# A nanobody against a cassava lipid transfer family protein

The target is a bifunctional inhibitor/plant lipid transfer protein/seed storage helical domain-containing protein from cassava (Manihot esculenta): MKMMSLWGLGLALLVVTANQVHASVCPEVISALSPCHDFLVGSDQSPTSSCCVSAQNLNSGATDQPKRTHLCECFQQLIYILGIKVDKAKQLPTLCSIHNAVPVDPNVDCTK

The starting binder is a 123-residue nanobody: QVQLQESGGGLVQAGSSLRLACAATGSIDSIYLMGWYRQAPGKQRGMVAIIKSSGRLFYADSVKGRFTISRDNAKNTVYLQMNSLKPEDTATYYCHALAYEEYGGSSRYTVYWGQGTQVTVSS

Structure prediction before any mutation:
């Protein structure tokens, strides 16, 4: 009896199940966008007032170019991590009356 | 900390169904949302379906009406029922969780990924 063959077949049927190590990506930006998440990923026509307040606070906190670059780069990463629709993200500043908003565009050069 | 374990992938013909499962263990009370992302070769990983702790559900436009996400709270498991599969659905499917966690005197969101399970849909 070839016990190694039966063991080999059994091991070959075991799919490797391993959890990936977690990663923290722009945690301050995720927290600030939490009230907006339903609008950004769903079909709601407009953001809530709590979303707009949070978005305004996030944008106004980017007071210099390094902070604006950081926020821009965070948006680019978070669009795919959070399932955000790009057209919704681009509309949010206008819908919330946010002026001089940090760009939300997966293809922009954030250093500009 | 949260651990995610996926199962249920495989090779199927177009028009078939598959059901993916993702069991969560560890600090599960901190989970804000869970869901499924997928990545085809040469493409960026993209959202497929999300279920938030509130019970709200969200889907990518390409899977609406064909895929259903659900949660079994007793097993801390999220399912993705994939019906009417197309070759375009071929990808590695990753379980995803976003947890709101305390670290020292501050709180943050932590992103968790499973290892991935392959779904291949042939013509």
């Amino acid at each position: 009896m070839k016990m190694m063959s039966l063991w080999g077949l059994g091991l070959a049927l075991l799919v490797v199940t391993a959890n990936q190590v977690h990663a923290s990506v722009c945690p301050e930006v995720i927290s600030a966008l939490s009230p907006c998440h339903d609008f950004l990923v769903g079909s709601d026509q407009s953001p809530t007032s709590s979303c707009c307040v949070s978005a305004q606070n996030l944008n106004s906190g980017a007071t210099d170019q390094p902070k604006r670059t950081h926020l821009c780069e965070c948006f680019q990463q978070l669009i795919y991590i959070l399932g955000i629709k790009v057209d919704k993200a681009k509309q949010l500043p206008t819908l919330c009356s946010i002026h001089n908003a940090v760009p939300v565009d997966p293809n922009v050069d954030c250093t500009k | 900390q949260v651990q995610l374990q996926e199962s249920g992938g495989g090779l199927v013909q177009a028009g078939s169904s598959l059901r993916l499962a993702c069991a969560a263990t560890g600090s599960i009370d901190s989970i804000y949302l869970m869901g499924w992302y997928r990545q085809a070769p040469g493409k960026q990983r993209g959202m497929v379906a999300i279920i938030k702790s509130s019970g709200r559900l969200f889907y990518a436009d390409s899977v609406k009406g064909r895929f259903t996400i659900s949660r079994d709270n007793a097993k801390n498991t999220v399912y993705l029922q994939m019906n009417s599969l197309k070759p375009e659905d071929t990808a590695t499917y990753y379980c995803h969780a976003l947890a709101y966690e305390e670290y020292g005197g501050s709180s943050r969101y932590t992103v968790y990924w499973g290892q991935g399970t392959q779904v291949t849909v042939s013509s």

The site includes a short target strand from Gln20 to Ala23, a helical face from Pro27 to Val41, the loop leading on to Asp44, and a patch from Tyr80 to Lys85. The nanobody approaches with its three variable loops, CDR1 to CDR3, and part of its framework. Numbering runs sequentially along each chain, with no antibody scheme.

All structures and effects here come from computation, not experiment. Each design mutates the best one so far, the incumbent, and is compared with it.

## Binder loops along the strand and helix

Mutating the binder's Tyr112 to Glu, in CDR3, likely makes it a looser binder than the starting design. The tyrosine only grazes the target's His22, and the glutamate variant cannot be placed reliably on the target. A charged side chain may be unwelcome here, but so faint a contact explains little. The starting design remains the incumbent.

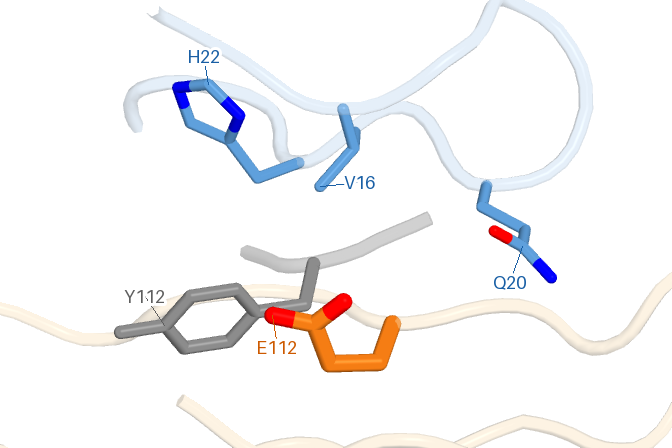
Tyr112 to Glu, with the old side chain in gray, the new one in orange, and target residues Val16, Gln20 and His22 in blue. The close-ups each come from a single predicted structure, whose polar contacts are dashed; only those that persist from model to model count as bonds in the text.

Combining Tyr32 to Thr in CDR1 with Arg56 to Tyr in CDR2 is predicted to leave the nanobody far less able to bind. Tyr32 only brushes the target's Ser34, whereas Arg56 forms salt bridges with its Asp38 and Asp44. Losing that charge pairing is a plausible cause, but the variant has no dependable pose, and neither mutation is tested alone. Both are dropped.

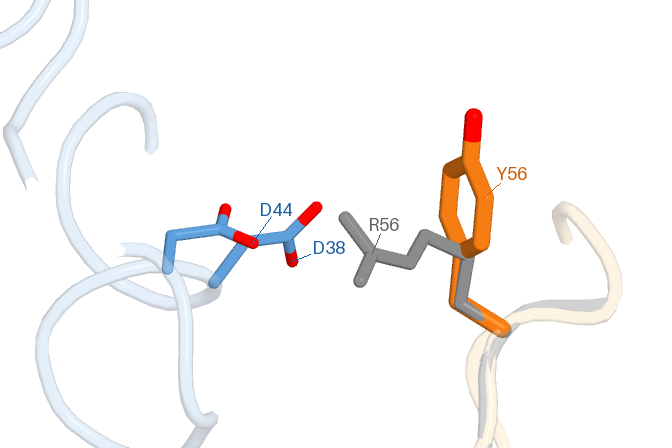
Arg56 to Tyr near target Asp38 and Asp44, with the variant laid onto the earlier design's pose.

For Tyr109 to Trp, in CDR3, the prediction is a gain in affinity. The tyrosine rests against the target's Ile30 and Ser31. Tryptophan keeps Ile30, reaches Pro27, hydrogen-bonds to Ser31 and pairs its backbone with that of Ser24. Its larger ring system seems to suit a surface that is nonpolar but offers a hydroxyl. Elsewhere, binder Tyr37 gains a hydrogen bond to the backbone of target Tyr80, and binder Lys52 meets target His37. This design becomes the incumbent.

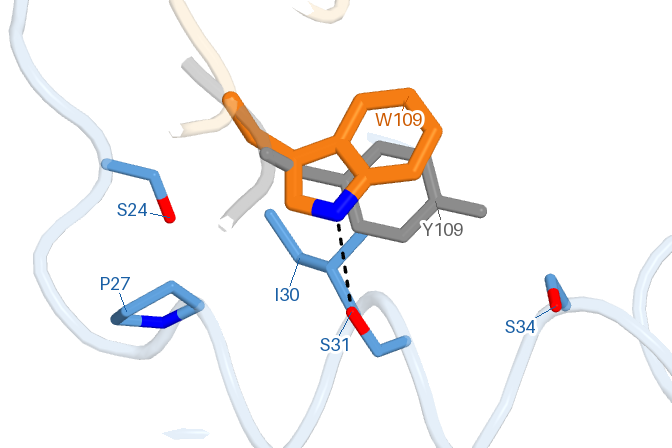
Tyr109 to Trp among target Ser24, Pro27, Ile30, Ser31 and Ser34.

Tyr32 to Trp together with Tyr112 to Arg is expected to make a tighter binder. Where Tyr32 skims the target's Ser34 and His37, tryptophan settles against both. Position 112 contacts target Val21 before and after, while binder Trp109 loses its backbone bond to Ser24. The fuller packing looks helpful, though this design alone cannot apportion credit. Both mutations carry forward.

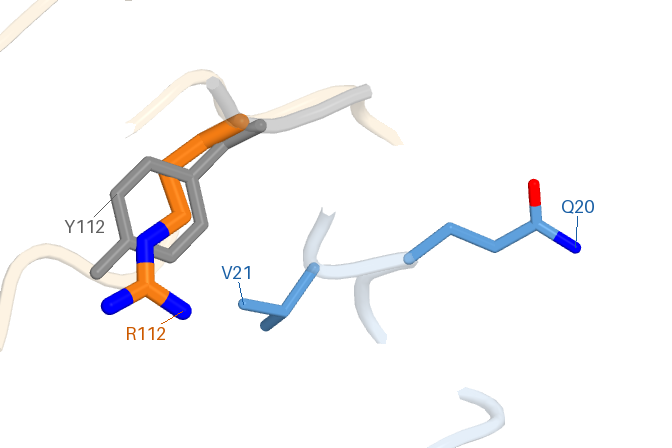
Tyr112 to Arg beside target Gln20 and Val21.

Reverting Arg112 to Tyr is predicted to leave the nanobody better able to bind. Either residue lies against target Val21, but with tyrosine, binder Trp109 regains its backbone bond to target Ser24, and binder Val111 packs there too. Tyrosine favors extended backbones and may seat this stretch better. The new incumbent differs from the design carrying just Trp109 only by Trp32, so the earlier gain can now be credited to that mutation.

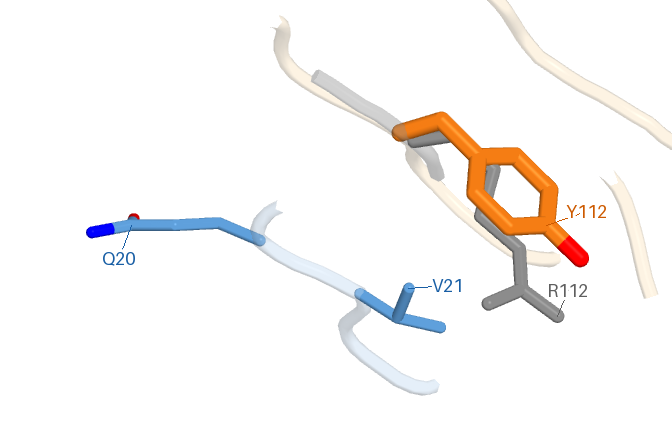
Arg112 to Tyr beside target Gln20 and Val21.

## CDR2 and the acidic patch

Phe58 to His, in CDR2, brings a predicted loss of affinity. Phenylalanine covers the target's Asp38, Val41 and Gly42. Histidine adds hydrogen bonds to Asp38 and Ser43 but leaves Gly42, and binder Val111 slips off target Ser24. The new bonds apparently do not repay the lost packing, perhaps because polar groups must shed water to form them. Phe58 stays.

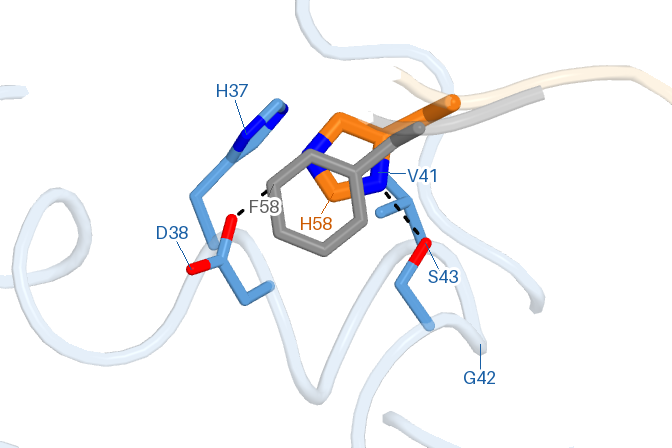
Phe58 to His among target Asp38, Val41, Gly42 and Ser43.

Pairing Arg56 to Lys with Phe58 to His likely makes a far looser binder than the incumbent. Lysine keeps the salt bridge to target Asp38 but loses the one to Asp44, and histidine again misses Gly42. Since histidine alone costs less, lysine probably adds to the damage: its single ammonium group appears unable to span both acids as arginine's broad guanidinium does. Neither mutation is kept.

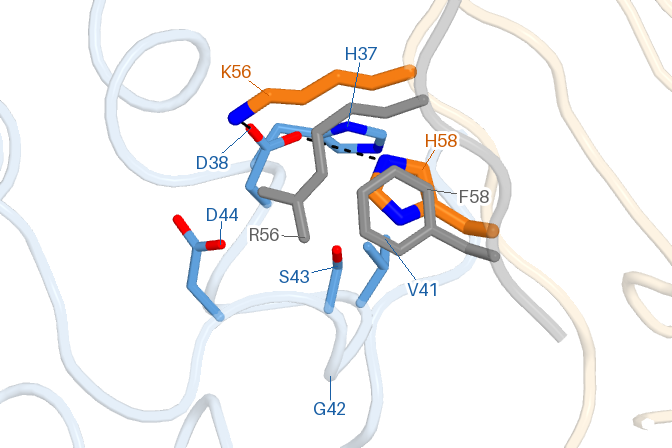
Arg56 to Lys and Phe58 to His, with target residues including Asp38, Val41, Gly42 and Asp44.

The Phe58 to Trp variant is modelled as much less able to bind. Of phenylalanine's target partners, tryptophan retains only Val41, and binder Trp109 and Val111 both lose their contacts with target Ser24. The bulkier ring may fit poorly enough to shift the whole nanobody. The incumbent stands.

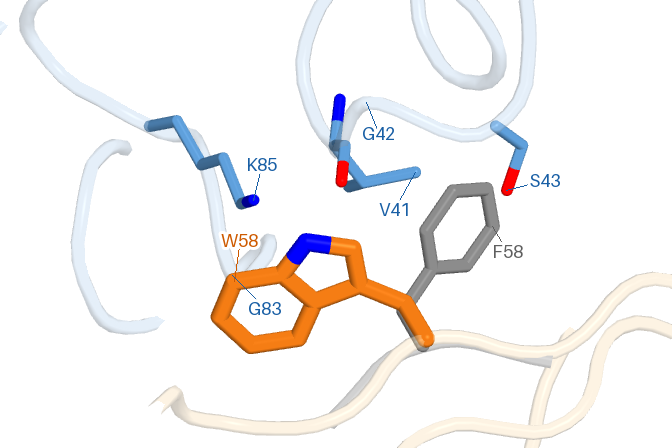
Phe58 to Trp near target Val41, Gly42, Ser43, Gly83 and Lys85, with the old binder laid onto the new pose.

With Arg56 to Asn, predicted affinity falls. The short, neutral amide hydrogen-bonds to target Asp38, giving up arginine's packing there and its salt bridges to Asp38 and Asp44. Like the other replacements, it suggests that this patch favors both reach and positive charge. Arg56 is retained.

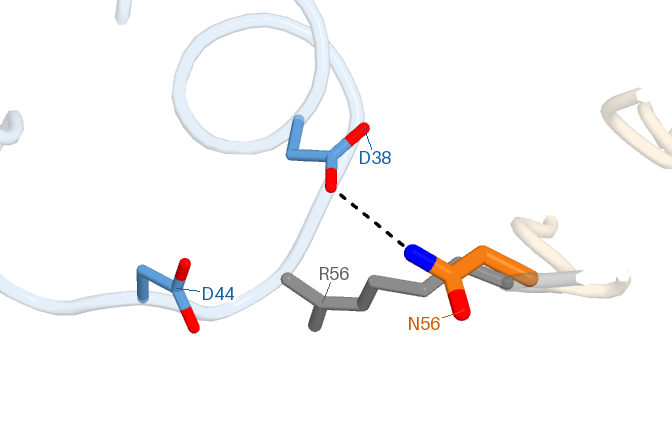
Arg56 to Asn opposite target Asp38 and Asp44.

## Around the target's His37, Leu82 and Lys85

Leu33 to Phe, in CDR1, is expected to make the binder tighter. Leucine hardly reaches target His37, while phenylalanine lies against both His37 and Leu82, plausibly filling space between two parts of the site. Other contacts appear as well: binder Tyr37 packs against target Gly83, binder Ile50 meets target Val41, and the backbone of binder Tyr59 hydrogen-bonds to target Lys85. Phe33 joins the incumbent.

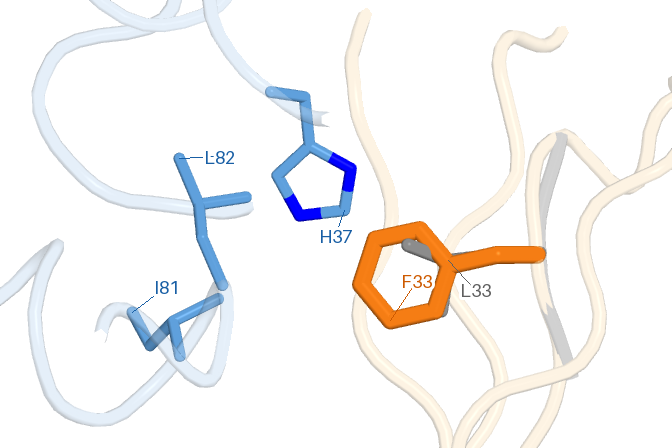
Leu33 to Phe beside target His37, Ile81 and Leu82.

Changing Lys52 to Thr, in CDR2, is predicted to leave the nanobody far less able to bind. Lysine packs against target His37, hydrogen-bonds to it and forms a salt bridge with Asp38. Threonine is uncharged and presumably too short to do the same, although the variant yields no trustworthy pose to inspect. Lys52 stays.

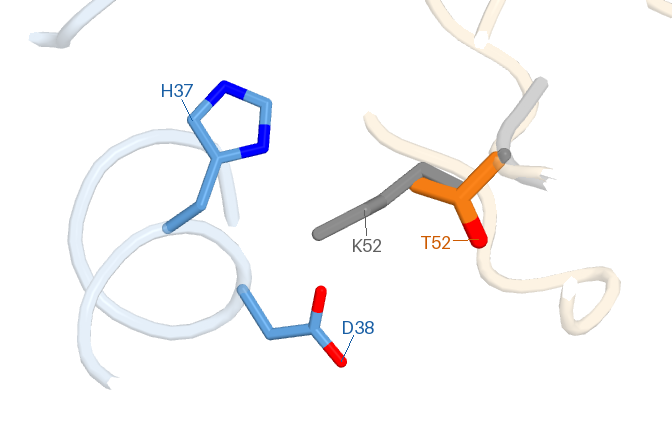
Lys52 to Thr near target His37 and Asp38, with the variant laid onto the earlier design's pose.

Tyr59 to Phe, also in CDR2, leaves predicted affinity about level. Both residues hydrogen-bond to target Lys85 through their backbone, so the tyrosine hydroxyl seems dispensable at this interface. With no clear gain, the incumbent keeps Tyr59.

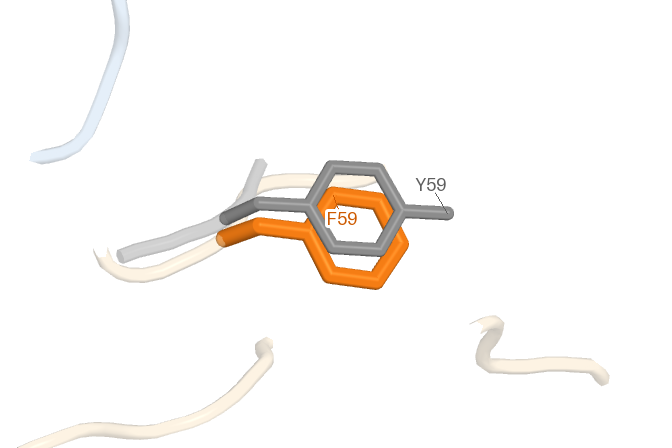
Tyr59 to Phe, with no target residue close enough to be drawn.

## CDR3 against Pro27 and Ile30

Trp109 to Gly likely makes a much looser binder. Glycine's backbone hydrogen-bonds to the target's Pro27 and Ser31, but no side chain remains to cover Pro27 and Ile30, and the Ser24 bond goes. Contacts also reshuffle in the binder's framework and CDR2. Lost packing is the probable cause, perhaps compounded by a more flexible loop. The mutation is discarded.

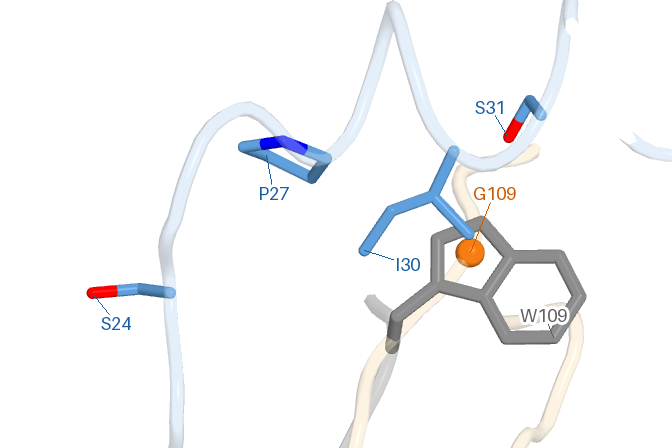
Trp109 to Gly facing target Ser24, Pro27, Ile30 and Ser31.

The Trp109 to Leu variant is computed to be less able to bind. Leucine keeps only Ile30 among tryptophan's target partners. Binder Arg108 takes up contact with Pro27, but binder Ile50 and Tyr59 lose their holds on target Val41 and Lys85. Being hydrophobic seems insufficient at this position, and the incumbent is unchanged.

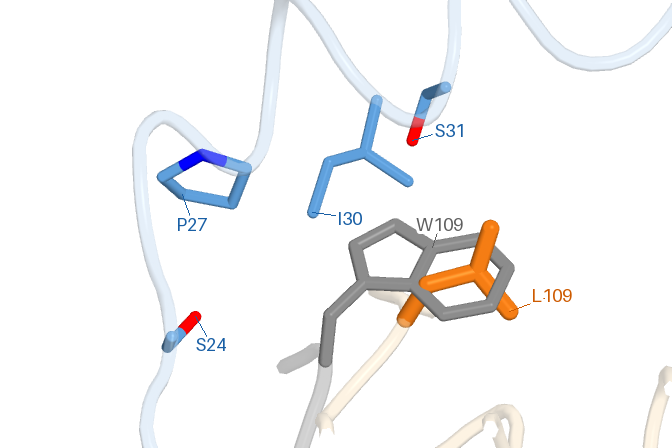
Trp109 to Leu facing target Ser24, Pro27, Ile30 and Ser31.

Trp109 to Met gives a large predicted loss of affinity. Methionine touches target Ile30 and makes a backbone hydrogen bond to Ser24, but misses Pro27 and Ser31. Binder Arg108 again meets Pro27, while binder Ile50, Tyr59 and Val111 lose contacts. These changes do not clearly explain why methionine fares worse than leucine. Tryptophan, the only side chain tried here that covers both Pro27 and Ile30, stays.

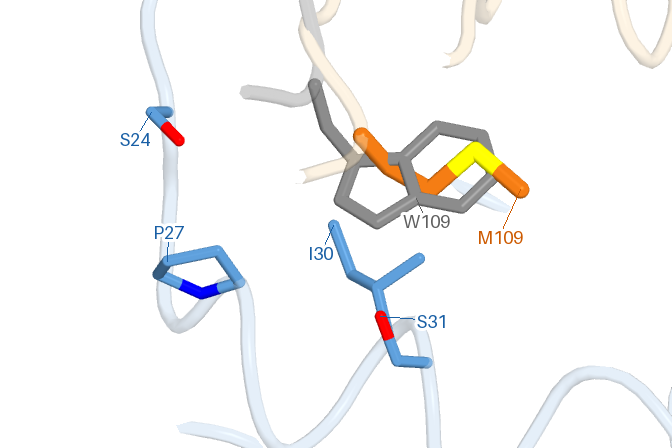
Trp109 to Met facing target Ser24, Pro27, Ile30 and Ser31.

## The strand pairing and the helical face

Val111 to Ala, in CDR3, is expected to make the binder neither appreciably tighter nor looser. Alanine gives up packing against target His22 and Ser24 but preserves the backbone pairing with His22, which may be what matters more. Nearby, binder Trp113 trades packing against target Gln20 for a backbone hydrogen bond to Asn19. The incumbent keeps valine.

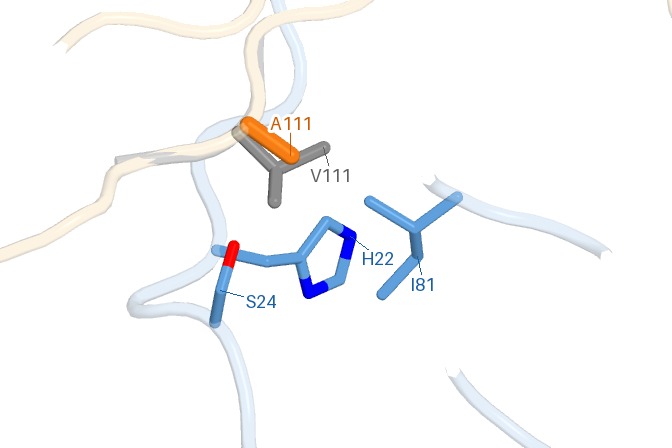
Val111 to Ala near target His22, Ser24 and Ile81.

Combining Phe58 to His with Val111 to Ala is predicted to leave the nanobody about as able to bind as the incumbent. Alanine again holds the backbone of target His22. Histidine hydrogen-bonds to target Asp38 and this time covers Asp38, Val41 and Gly42, while binder Lys52 also packs against Asp38. Keeping Gly42 may be why histidine is now tolerated, but both Phe33 and Ala111 are new since its earlier appearances, so neither can be singled out. The pair is not adopted.

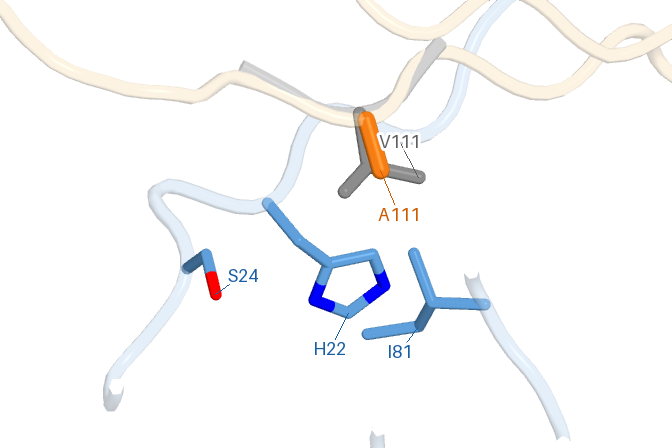
Val111 to Ala in the double mutant, near target His22, Ser24 and Ile81.

For Trp32 to Phe, in CDR1, the prediction is roughly equal affinity. The smaller ring still rests on target Ser34 and His37, and binder Arg108 picks up target Ala23. Either ring seems adequate, though the contacts do not reveal why the similar tyrosine sat farther off in earlier designs. Trp32 stays.

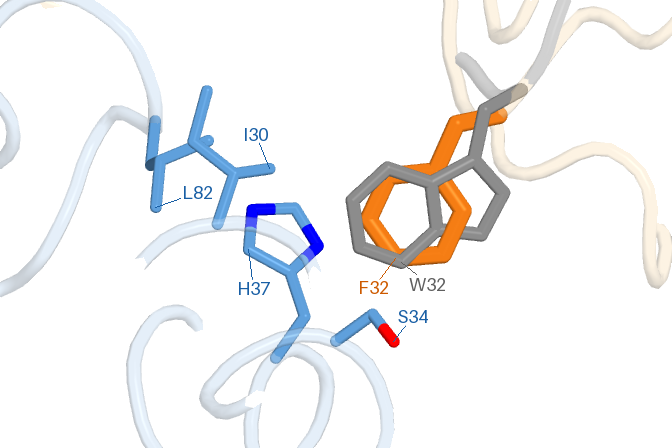
Trp32 to Phe among target Ile30, Ser34, His37 and Leu82.

## The whole interface

The best design overall carries Tyr32 to Trp, Leu33 to Phe and Tyr109 to Trp. It is predicted to bind far better than the starting nanobody, and its interface is modelled with confidence.

Its sequence is: QVQLQESGGGLVQAGSSLRLACAATGSIDSIWFMGWYRQAPGKQRGMVAIIKSSGRLFYADSVKGRFTISRDNAKNTVYLQMNSLKPEDTATYYCHALAYEEYGGSSRWTVYWGQGTQVTVSS

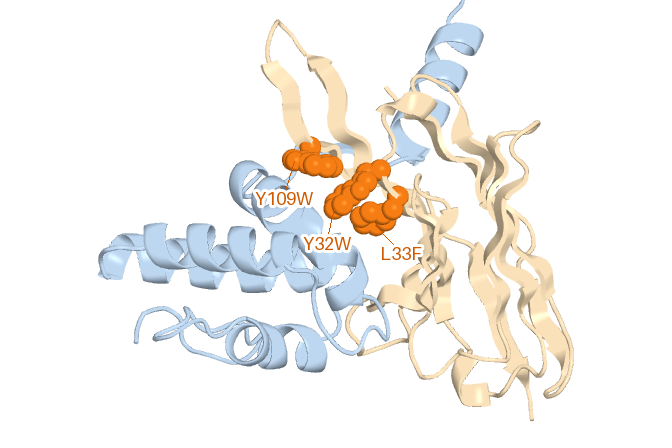
The final complex, with the target in pale blue, the binder in pale orange and the side chains that differ from the start as orange spheres.

The predictions favor a binder that lays aromatic rings along the target's helical face: tryptophan at 109 over Pro27 and Ile30, tryptophan or phenylalanine at 32 against Ser34 and His37, and phenylalanine at 33 between His37 and Leu82. Opposite the acidic patch they favor long, positive side chains, with binder Lys52 on Asp38 and Arg56 spanning Asp38 and Asp44. Phenylalanine is the dependable choice at 58, where histidine is tolerated in only one of the settings tried.

Binder positions 59 and 111 appear to work mainly through their backbones and accept phenylalanine and alanine, respectively. At 112, tyrosine is preferred to either charged residue tried. The changes to avoid, by these predictions, are shrinking the side chain at 109, enlarging the ring at 58, and shortening or neutralizing the positive residues at 52 and 56.